The problem this site posed was one of mixed chemistry. Its surface, mostly loops, set two phenylalanines, an isoleucine, cysteines and prolines among aspartates and an arginine. A binder had to cover the greasy patches and still give each charged or polar group a suitable partner. The target was a YbhB/YbcL family Raf kinase inhibitor-like protein from the TACK group, and the binder was a 65-residue minibinder. Every structure and every binding change described here came from a computer model judging predicted interfaces, not from an experiment.

Target sequence: MRFFRGGPSKEEVIDSLFKYPEILDVTSTAFEAEGRIPVKYTCDGEDINPEIRWSQPPENTASLMIIMYDPDAPIGYFIHWVIYDLPSNLQSIPEGISSREKRAELGRETRNDFGIYGYGGPCPPSGSEHRYYFIVLALDTFIGEEINDPVEAISKAREHIIGIGYIYGWYGR
Starting binder sequence: SLKELVDAFKEALEEVQDDPEKKKEVKEAIREVVAALDEEKNDPDIDPDDRQTVANAYLALKELV

Backbone model:
């Protein structure tokens, strides 16, 4: 029997991340935890990434990964952003390093579920309001290669997770 | 809705999983829809209200074939 392309489902891969120790305190200057994500960072505005901050990673951290996803999308989880190979000495990522027109220089980016590389902001159907998670992973390795598929990138990172942190906000149209 | 369509194809595949001829027919139907969704999700004039849902349905159906 052949596996489906991509191996494990994105739901399995993402849900498994929460089994790891929560050791990073994640915040944003753009929105309060569990608050509303400003329109600037969505398909209705500039559609650029918000600033994300985290507490100091453990000393054995070699790189960081950020995953943004929507668990409330009715058909299945929707991956909005995966950026990896971020320098281990970072404790924040600035807003606006990634958009439809701009690839981040601080790390490598996969395709998102819109089919473009990098950040694609909240864009839920009219009349709905969804949660948007930003998960920060501290990894004991540098992945070091271009990976196009977001599920593949997260799957490779799973073997190397020291710990995680996250923040989420809401957005509705 | 696209959610209902995706769910209907999943149910159809499960119902015919032991019949190779019918399974082939269902997968061909899925591929036609996948091709249509691929074109729509890449359309620069796509309605923003549909953008995420069309992409989500495309990916979910593509996994079935």
């Amino acid at each position: 029997m052949r596996f489906f392309r991509g191996g494990p489902s994105k739901e399995e891969v993402i849900d498994s991340l929460f089994k790891y120790p929560e050791i990073l305190d994640v915040t944003s200057t753009a929105f309060e935890a569990e608050g509303r994500i400003p329109v600037k960072y969505t398909c209705d505005g500039e559609d650029i990434n918000p600033e994300i901050r985290w507490s100091q990673p453990p000393e054995n951290t070699a790189s960081l990964m950020i995953i943004m996803y929507d668990p409330d999308a009715p058909i299945g989880y929707f991956i909005h952003w995966v950026i990896y190979d971020l320098p281990s000495n970072l404790q924040s990522i600035p807003e606006g390093i990634s958009s439809r027109e701009k690839r981040a220089e601080l790390g490598r980016e996969t395709r998102n579920d819109f089919g473009i590389y990098g950040y694609g902001g909240p864009c839920p159907p009219s009349g709905s309001e969804h949660r948007y998670y930003f998960i920060v992973l501290a990894l004991d390795t540098f992945i070091g290669e271009e990976i196009n598929d977001p599920v593949e990138a997260i799957s490779k990172a799973r073997e190397h997770i020291i710990g995680i942190g996250y923040i989420y906000g809401w957005y509705g149209r | 809705s696209l959610k209902e369509l995706v769910d209907a194809f999943k149910e159809a595949l499960e119902e015919v999983q032991d019949d190779p001829e019918k399974k082939k027919e269902v997968k061909e139907a899925i591929r036609e829809v996948v091709a249509a969704l691929d074109e729509e999700k890449n359309d620069p004039d796509i309605d923003p209200d549909d953008r995420q849902t069309v992409a989500n349905a495309y990916l979910a159906l593509k996994e079935l074939v």

In the starting design, the reference at the outset, helix 3 of the binder did most of the work. Its D49 formed a salt bridge with target R173 and rested on S126. R51 lay against F114, with target R100 close by. Q52 hydrogen-bonded to D70 and touched F78 and C123. A55 sat on F78, N56 met I75 and F78 and hydrogen-bonded to the backbone of G76, and L59 covered D113. From helix 1, K3 and V6 reached P74 and I75.

The first variant carried F9M/T53A. It was predicted to destabilize the complex by a wide margin, so the reference stayed put. F9, on helix 1, had no steady target contact, while T53, on helix 3, lightly brushed I75 and P125. The model settled on no reliable placement for the variant, so there were no new contacts to compare. Both substitutions trimmed side chains, perhaps at some cost to packing, but the pair could not be separated.

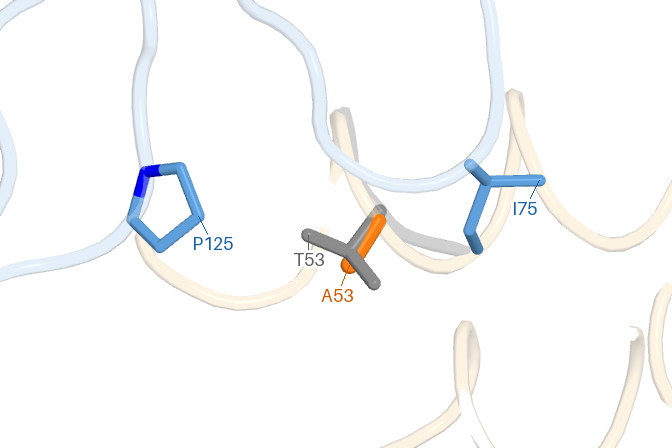
T53A on the binder, laid onto the earlier pose near target residues I75 and P125, with the old side chain in gray, the new one in orange and the target in blue. Only one of the repeated predictions is pictured each time, with dashes for its possible hydrogen bonds; the description keeps to bonds found in a majority of the models.

Next came Q52A/L59K, both on helix 3. The predicted effect was strongly negative, and the reference was kept. Q52 had supplied the hydrogen bond to D70 and contact with F78 and C123; L59 had covered D113. Alanine's side chain cannot hydrogen-bond, which probably hurt at position 52. Lysine could in principle have suited the acidic D113, but with no dependable pose its share of the result stayed unknown.

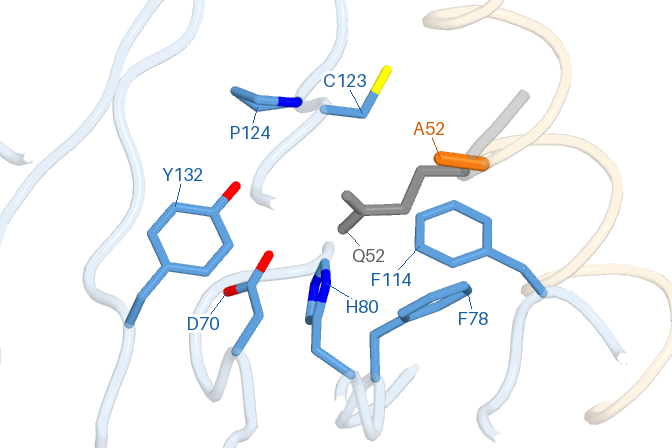
Q52A laid onto the earlier pose, with target residues D70, F78, F114 and C123 among those drawn.

R51K was tested alone. This variant was expected to be a stronger binder, by a clear step, and it became the new reference. R51 had touched F114 while sitting near R100, a target residue of the same charge. K51 kept the F114 contact, added C123, and was no longer flagged as crowding R100. The likely reason was eased repulsion, although lysine is still positively charged.

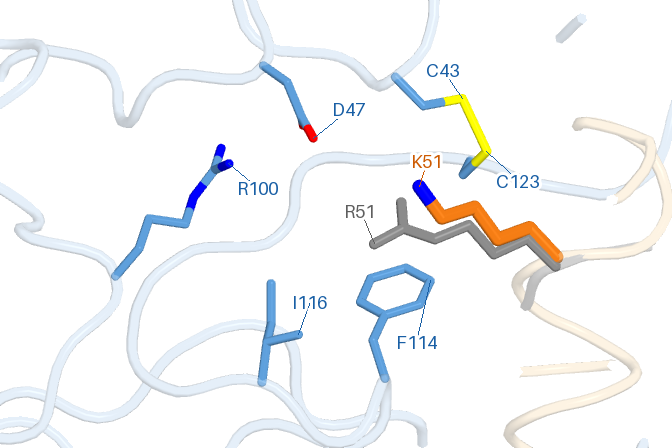
R51K beside target residues R100, F114 and C123.

The following variant combined L2P/A55P, one substitution on helix 1 and one on helix 3. It was predicted to destabilize the complex severely, and K51 remained in an otherwise unchanged reference. L2 had only grazed I75, whereas A55 had nestled against F78 and F114. Proline usually disrupts the middle of a helix, so P55 was a plausible culprit, though the pair was never split. The variant had no trustworthy pose.

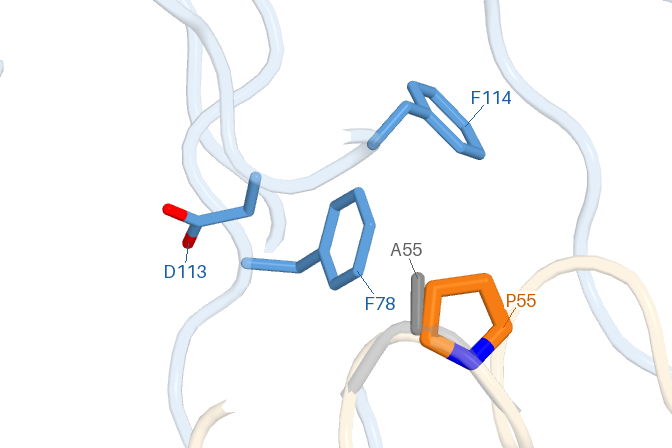
A55P laid onto the earlier pose, near target residues F78, D113 and F114.

D49T/K51E changed two charged positions on helix 3. The predicted effect was negative and large, so neither substitution was carried forward. D49 had paired with R173 and rested on S126; K51 had covered F114 and C123. Threonine has no charge to offer R173, which may explain part of the loss. What E51 contributed could not be read, because the model found no stable arrangement.

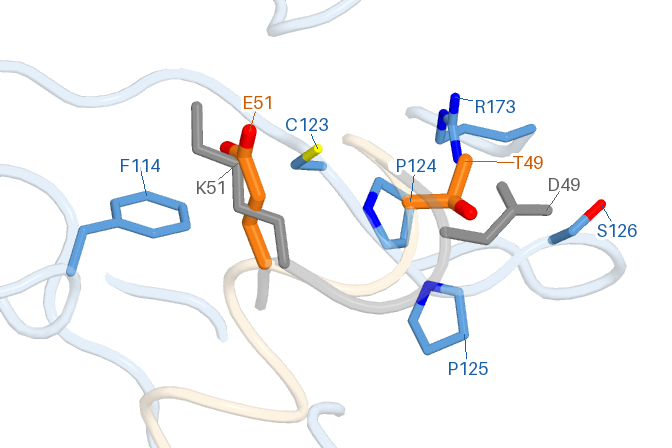
D49T and K51E laid onto the earlier pose, with target residues F114, C123, S126 and R173 among those drawn.

K51E came back in K51E/Q52H, this time with its neighbor changed. This variant was expected to be a much weaker binder, and the reference held. At stake were K51's contacts with F114 and C123, and Q52's hydrogen bond to D70 along with its contacts to F78 and C123. Again no usable pose emerged. The charge reversal at 51 was a suspect common to both pairs, but histidine's different shape could also have mattered.

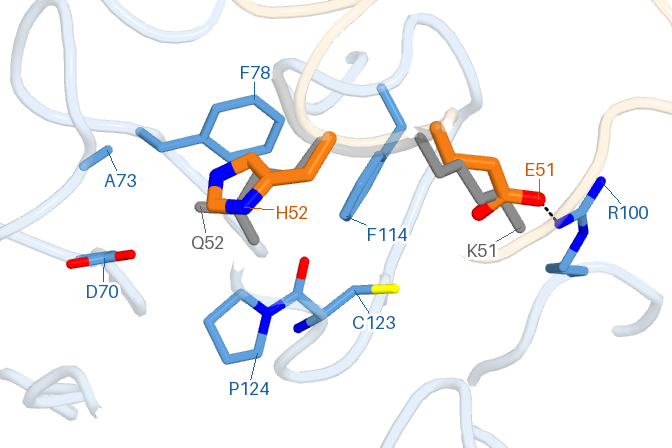
K51E and Q52H near target residues D70, F78, F114 and C123.

Q52T/N56G followed, again on helix 3. It was predicted to stabilize the complex, and by a large amount; both substitutions entered the reference. T52 stayed on F78 but exchanged the hydrogen bond to D70 for one to the backbone of C123. G56 gave up N56's hydrogen bond to the backbone of G76 and kept only light touches to I75 and F78. Elsewhere, D49 gained a hydrogen bond to S126, while K3 lost P74. Smaller side chains may have allowed a better fit, but the contacts did not show which substitution deserved the credit.

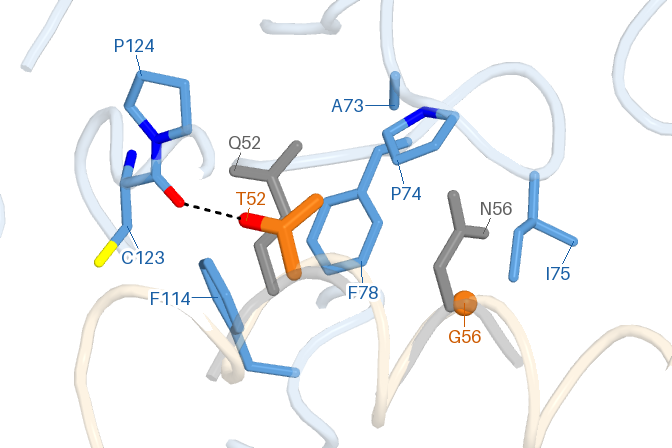
Q52T and N56G near target residues I75, F78 and C123.

D49E kept the charge and lengthened the side chain. The variant was predicted to destabilize the complex, plainly though not drastically, and D49 stayed in the reference. That aspartate had hydrogen-bonded to both S126 and its backbone and formed the salt bridge with R173. E49 kept contact with S126 and one hydrogen bond to it, but lost the backbone hydrogen bond and the salt bridge. Since the charge was unchanged, the extra length was the likely problem.

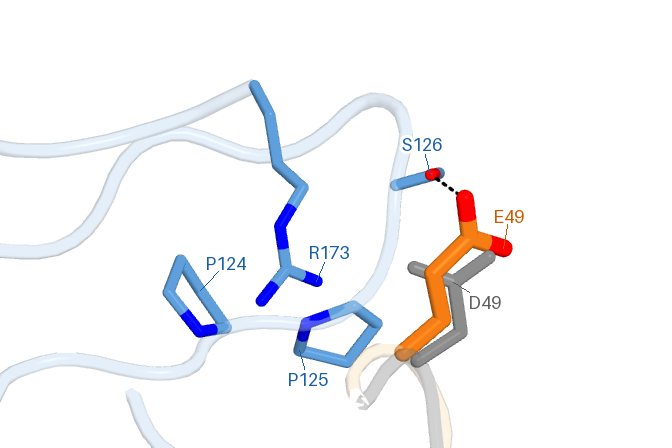
D49E beside target residues S126 and R173.

L59M swapped one greasy side chain for another. It was expected to be a weaker binder, by a clear margin, so L59 was retained. Leucine had lain firmly against D113; methionine only skimmed it. Meanwhile K41, on helix 2, gained a hydrogen bond to the backbone of F114, which evidently did not compensate in the prediction. Methionine's more flexible chain may have been a poorer cover here.

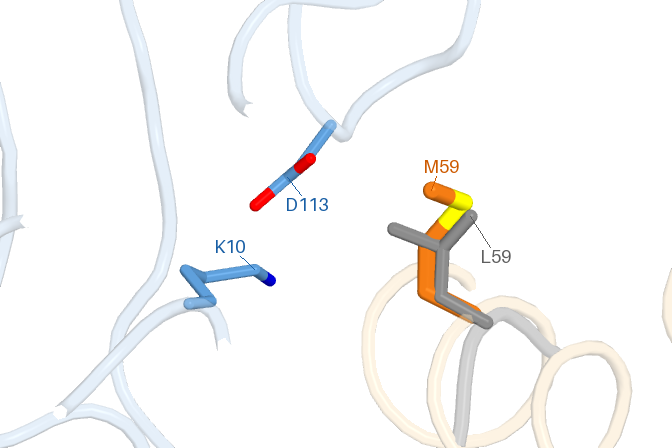
L59M near target residues K10 and D113.

V16L was a change on helix 1. The predicted effect was neutral, and the reference was left as it was. Neither the valine nor the leucine had a steady target contact. A slightly larger greasy side chain away from the interface had little reason to alter binding.

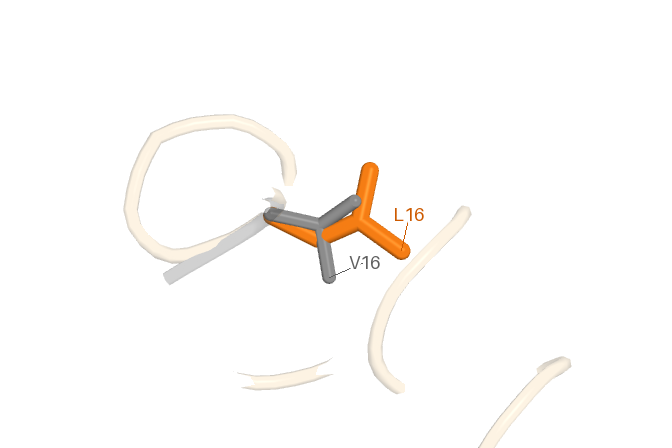
V16L on helix 1 of the binder, with no target residue close enough to be drawn.

T52Y/G56M put larger side chains at two helix 3 positions. The complex was predicted to be heavily destabilized, and T52 and G56 stayed. T52 had touched F78 and hydrogen-bonded to the backbone of C123, while G56 had left only faint contacts with I75 and F78. The model could not place the variant reliably. Added bulk was the simplest explanation, without telling us which position suffered more.

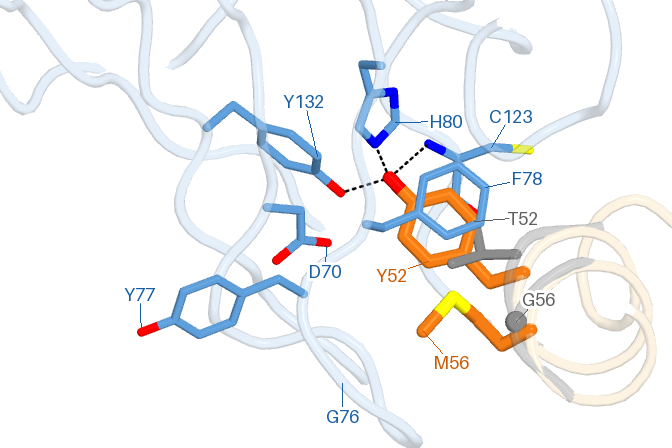
T52Y and G56M near target residues D70, F78 and C123.

A55I/L59A enlarged one contact residue and shrank another. A much weaker binder was expected, so the reference went forward unchanged. A55 had fitted against F78 and F114, and L59 against D113. Isoleucine may have been too big for the first spot, and alanine too small to cover the second. With no reliable pose, those remained two unseparated possibilities.

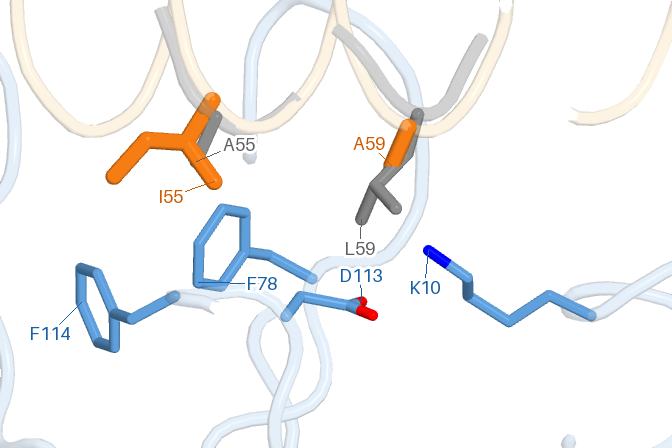
A55I and L59A near target residues F78, D113 and F114.

V6W/G56V added bulk on helices 1 and 3. The predicted effect was strongly negative, and the reference survived intact. This time the contacts could be read. W6 still met I75, as V6 had, and V56 made fuller contact with P74, I75 and F78. L2 gained I75, and K41 gained a hydrogen bond to the backbone of F114. But D49 lost its hydrogen bond to S126. That loss seemed too modest to explain the size of the drop, so the contacts left much of it open.

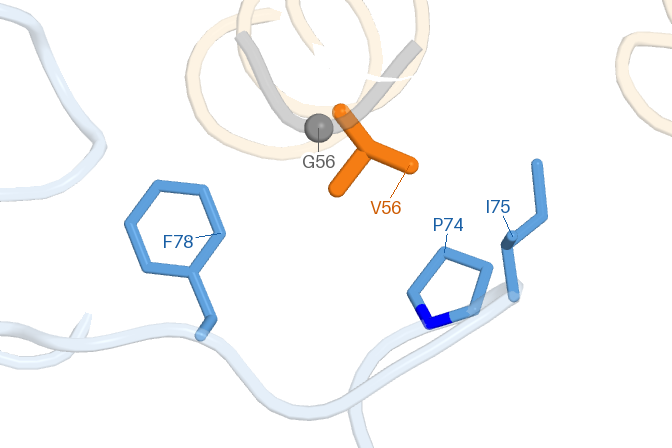
G56V beside target residues P74, I75 and F78.

A57I tested bulk one position further along helix 3. The variant was predicted to destabilize the complex badly, and A57 was kept. The alanine had only grazed I75; the isoleucine pressed against it, and V6 lost its own contact with that same residue. The larger side chain had probably displaced V6 instead of adding to its contact.

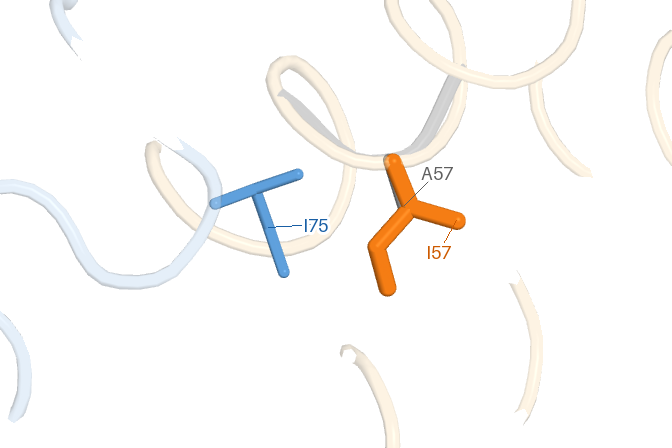
A57I beside target residue I75.

K41R/T52E paired a helix 2 substitution with one on helix 3. It was expected to be a weaker binder, by a plain margin, and neither change was adopted. R41 gained a hydrogen bond to the backbone of F114, where K41 had merely brushed F114 and G115. E52 kept F78 and the hydrogen bond to the backbone of C123, and added contact with F114, but it brought a negative charge close to D70. Repulsion there was a reasonable inference, with R41's own effect still untested.

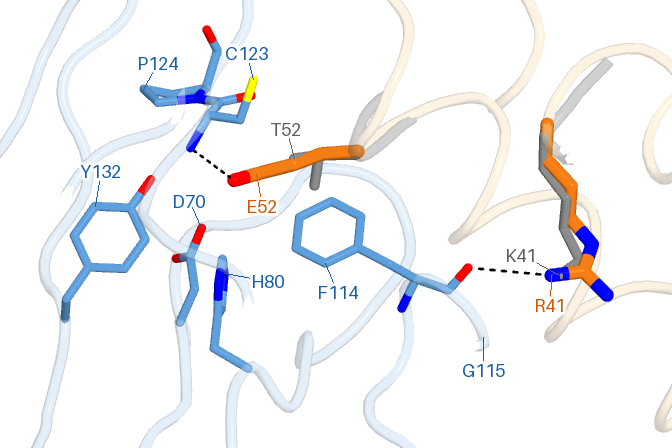
K41R and T52E near target residues D70, F114 and C123.

P48V changed the start of helix 3. The complex was predicted to be strongly destabilized, so P48 remained. Proline had made slight contacts with C43, C123 and R173; valine rested on R173 and no longer touched the two cysteines. Those small shifts did not account for so large a drop.

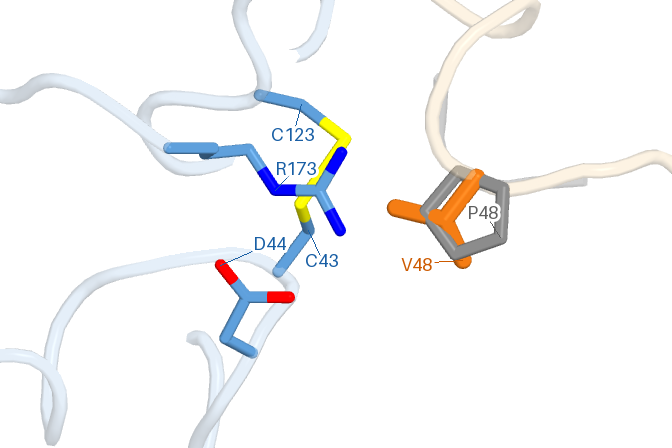
P48V near target residues C43, C123 and R173.

K41R/P48N revisited both position 41 and position 48. This variant was predicted to stabilize the complex, by a clear step, and it became the reference. R41 again hydrogen-bonded to the backbone of F114. N48 hydrogen-bonded to D44 and to the backbone of C43, and lay against C43 and C123. A polar side chain probably suited these partners better than proline, but the two substitutions shared the credit.

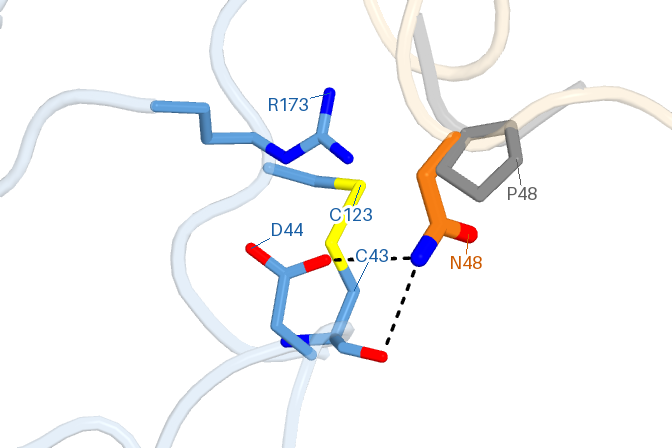
P48N near target residues C43, D44 and C123.

Q17Y/A57L joined a loop position to helix 3. The predicted effect was negative, to a plain degree, and the reference was unchanged. Position 17 had no steady target contact before or after. L57 pressed on I75, L2 gained that residue, and V6 lost it. As with isoleucine at 57, the added bulk seemed to crowd V6 out, although Y17 could not be cleared of blame.

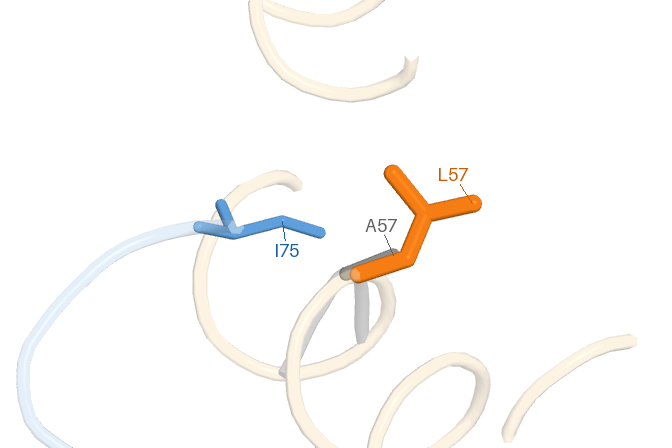
A57L beside target residue I75.

A55I/G56Y enlarged two neighboring positions. It was predicted to destabilize the complex by a large amount, and A55 and G56 stayed in place. A55 had been in contact with F78 and F114, and G56 had barely met I75 and F78. No dependable pose was found. Crowding was again the plain inference, shared between the two.

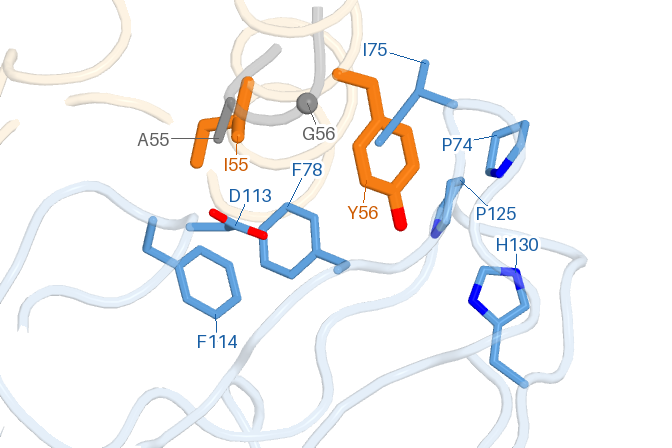
A55I and G56Y near target residues I75, F78 and F114.

That closed the series, and the K41R/P48N variant stood as the overall best, carrying R51K and Q52T/N56G from earlier. It was predicted to bind far more strongly than the starting design.

Final binder sequence: SLKELVDAFKEALEEVQDDPEKKKEVKEAIREVVAALDEERNDPDIDNDDKTTVAGAYLALKELV

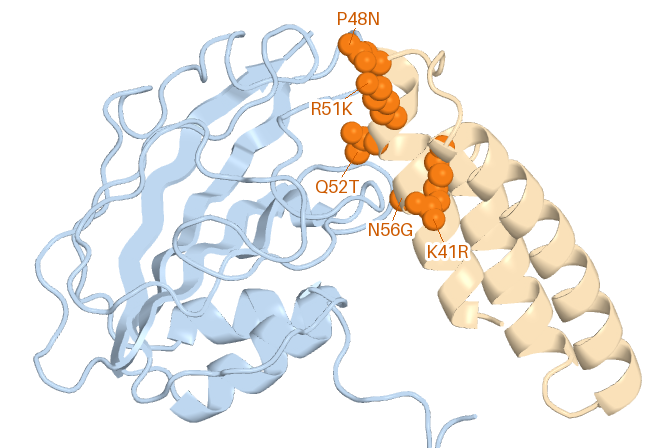
The whole final complex, with the target in pale blue, the binder in pale orange, and the changed side chains K41R, P48N, R51K, Q52T and N56G as orange spheres.

What, then, did this target want from a binder? The predictions favored a helix with small, well-matched side chains, anchored by a few polar contacts. Position 49 called for aspartate, to reach both S126 and R173; glutamate, tested alone, was too long a substitute. Position 51 favored lysine over arginine near R100, and glutamate appeared only in losing pairs. At 52, threonine belonged to a successful pair, whereas alanine, histidine, tyrosine and glutamate all fell in unsuccessful ones. That pointed to a compact, uncharged side chain able to hydrogen-bond, without proving it.

Small residues were also favored at 55, 56 and 57, beside F78, F114 and I75. The clearest warning was A57I, a single substitution; the evidence at 55 and 56 came from pairs. Position 59 wanted leucine over D113, since methionine alone was predicted to be worse. V6 was best left free to meet I75. At 48, asparagine looked promising for C43 and D44, and valine was to be avoided. Arginine at 41 had appeared in one stronger and one weaker pair, so its hydrogen bond to the backbone of F114 was encouraging but unproven.

The broader lesson was that more contact did not guarantee a better prediction. On this surface, the predictions favored matching charge, length and size at each position before adding bulk.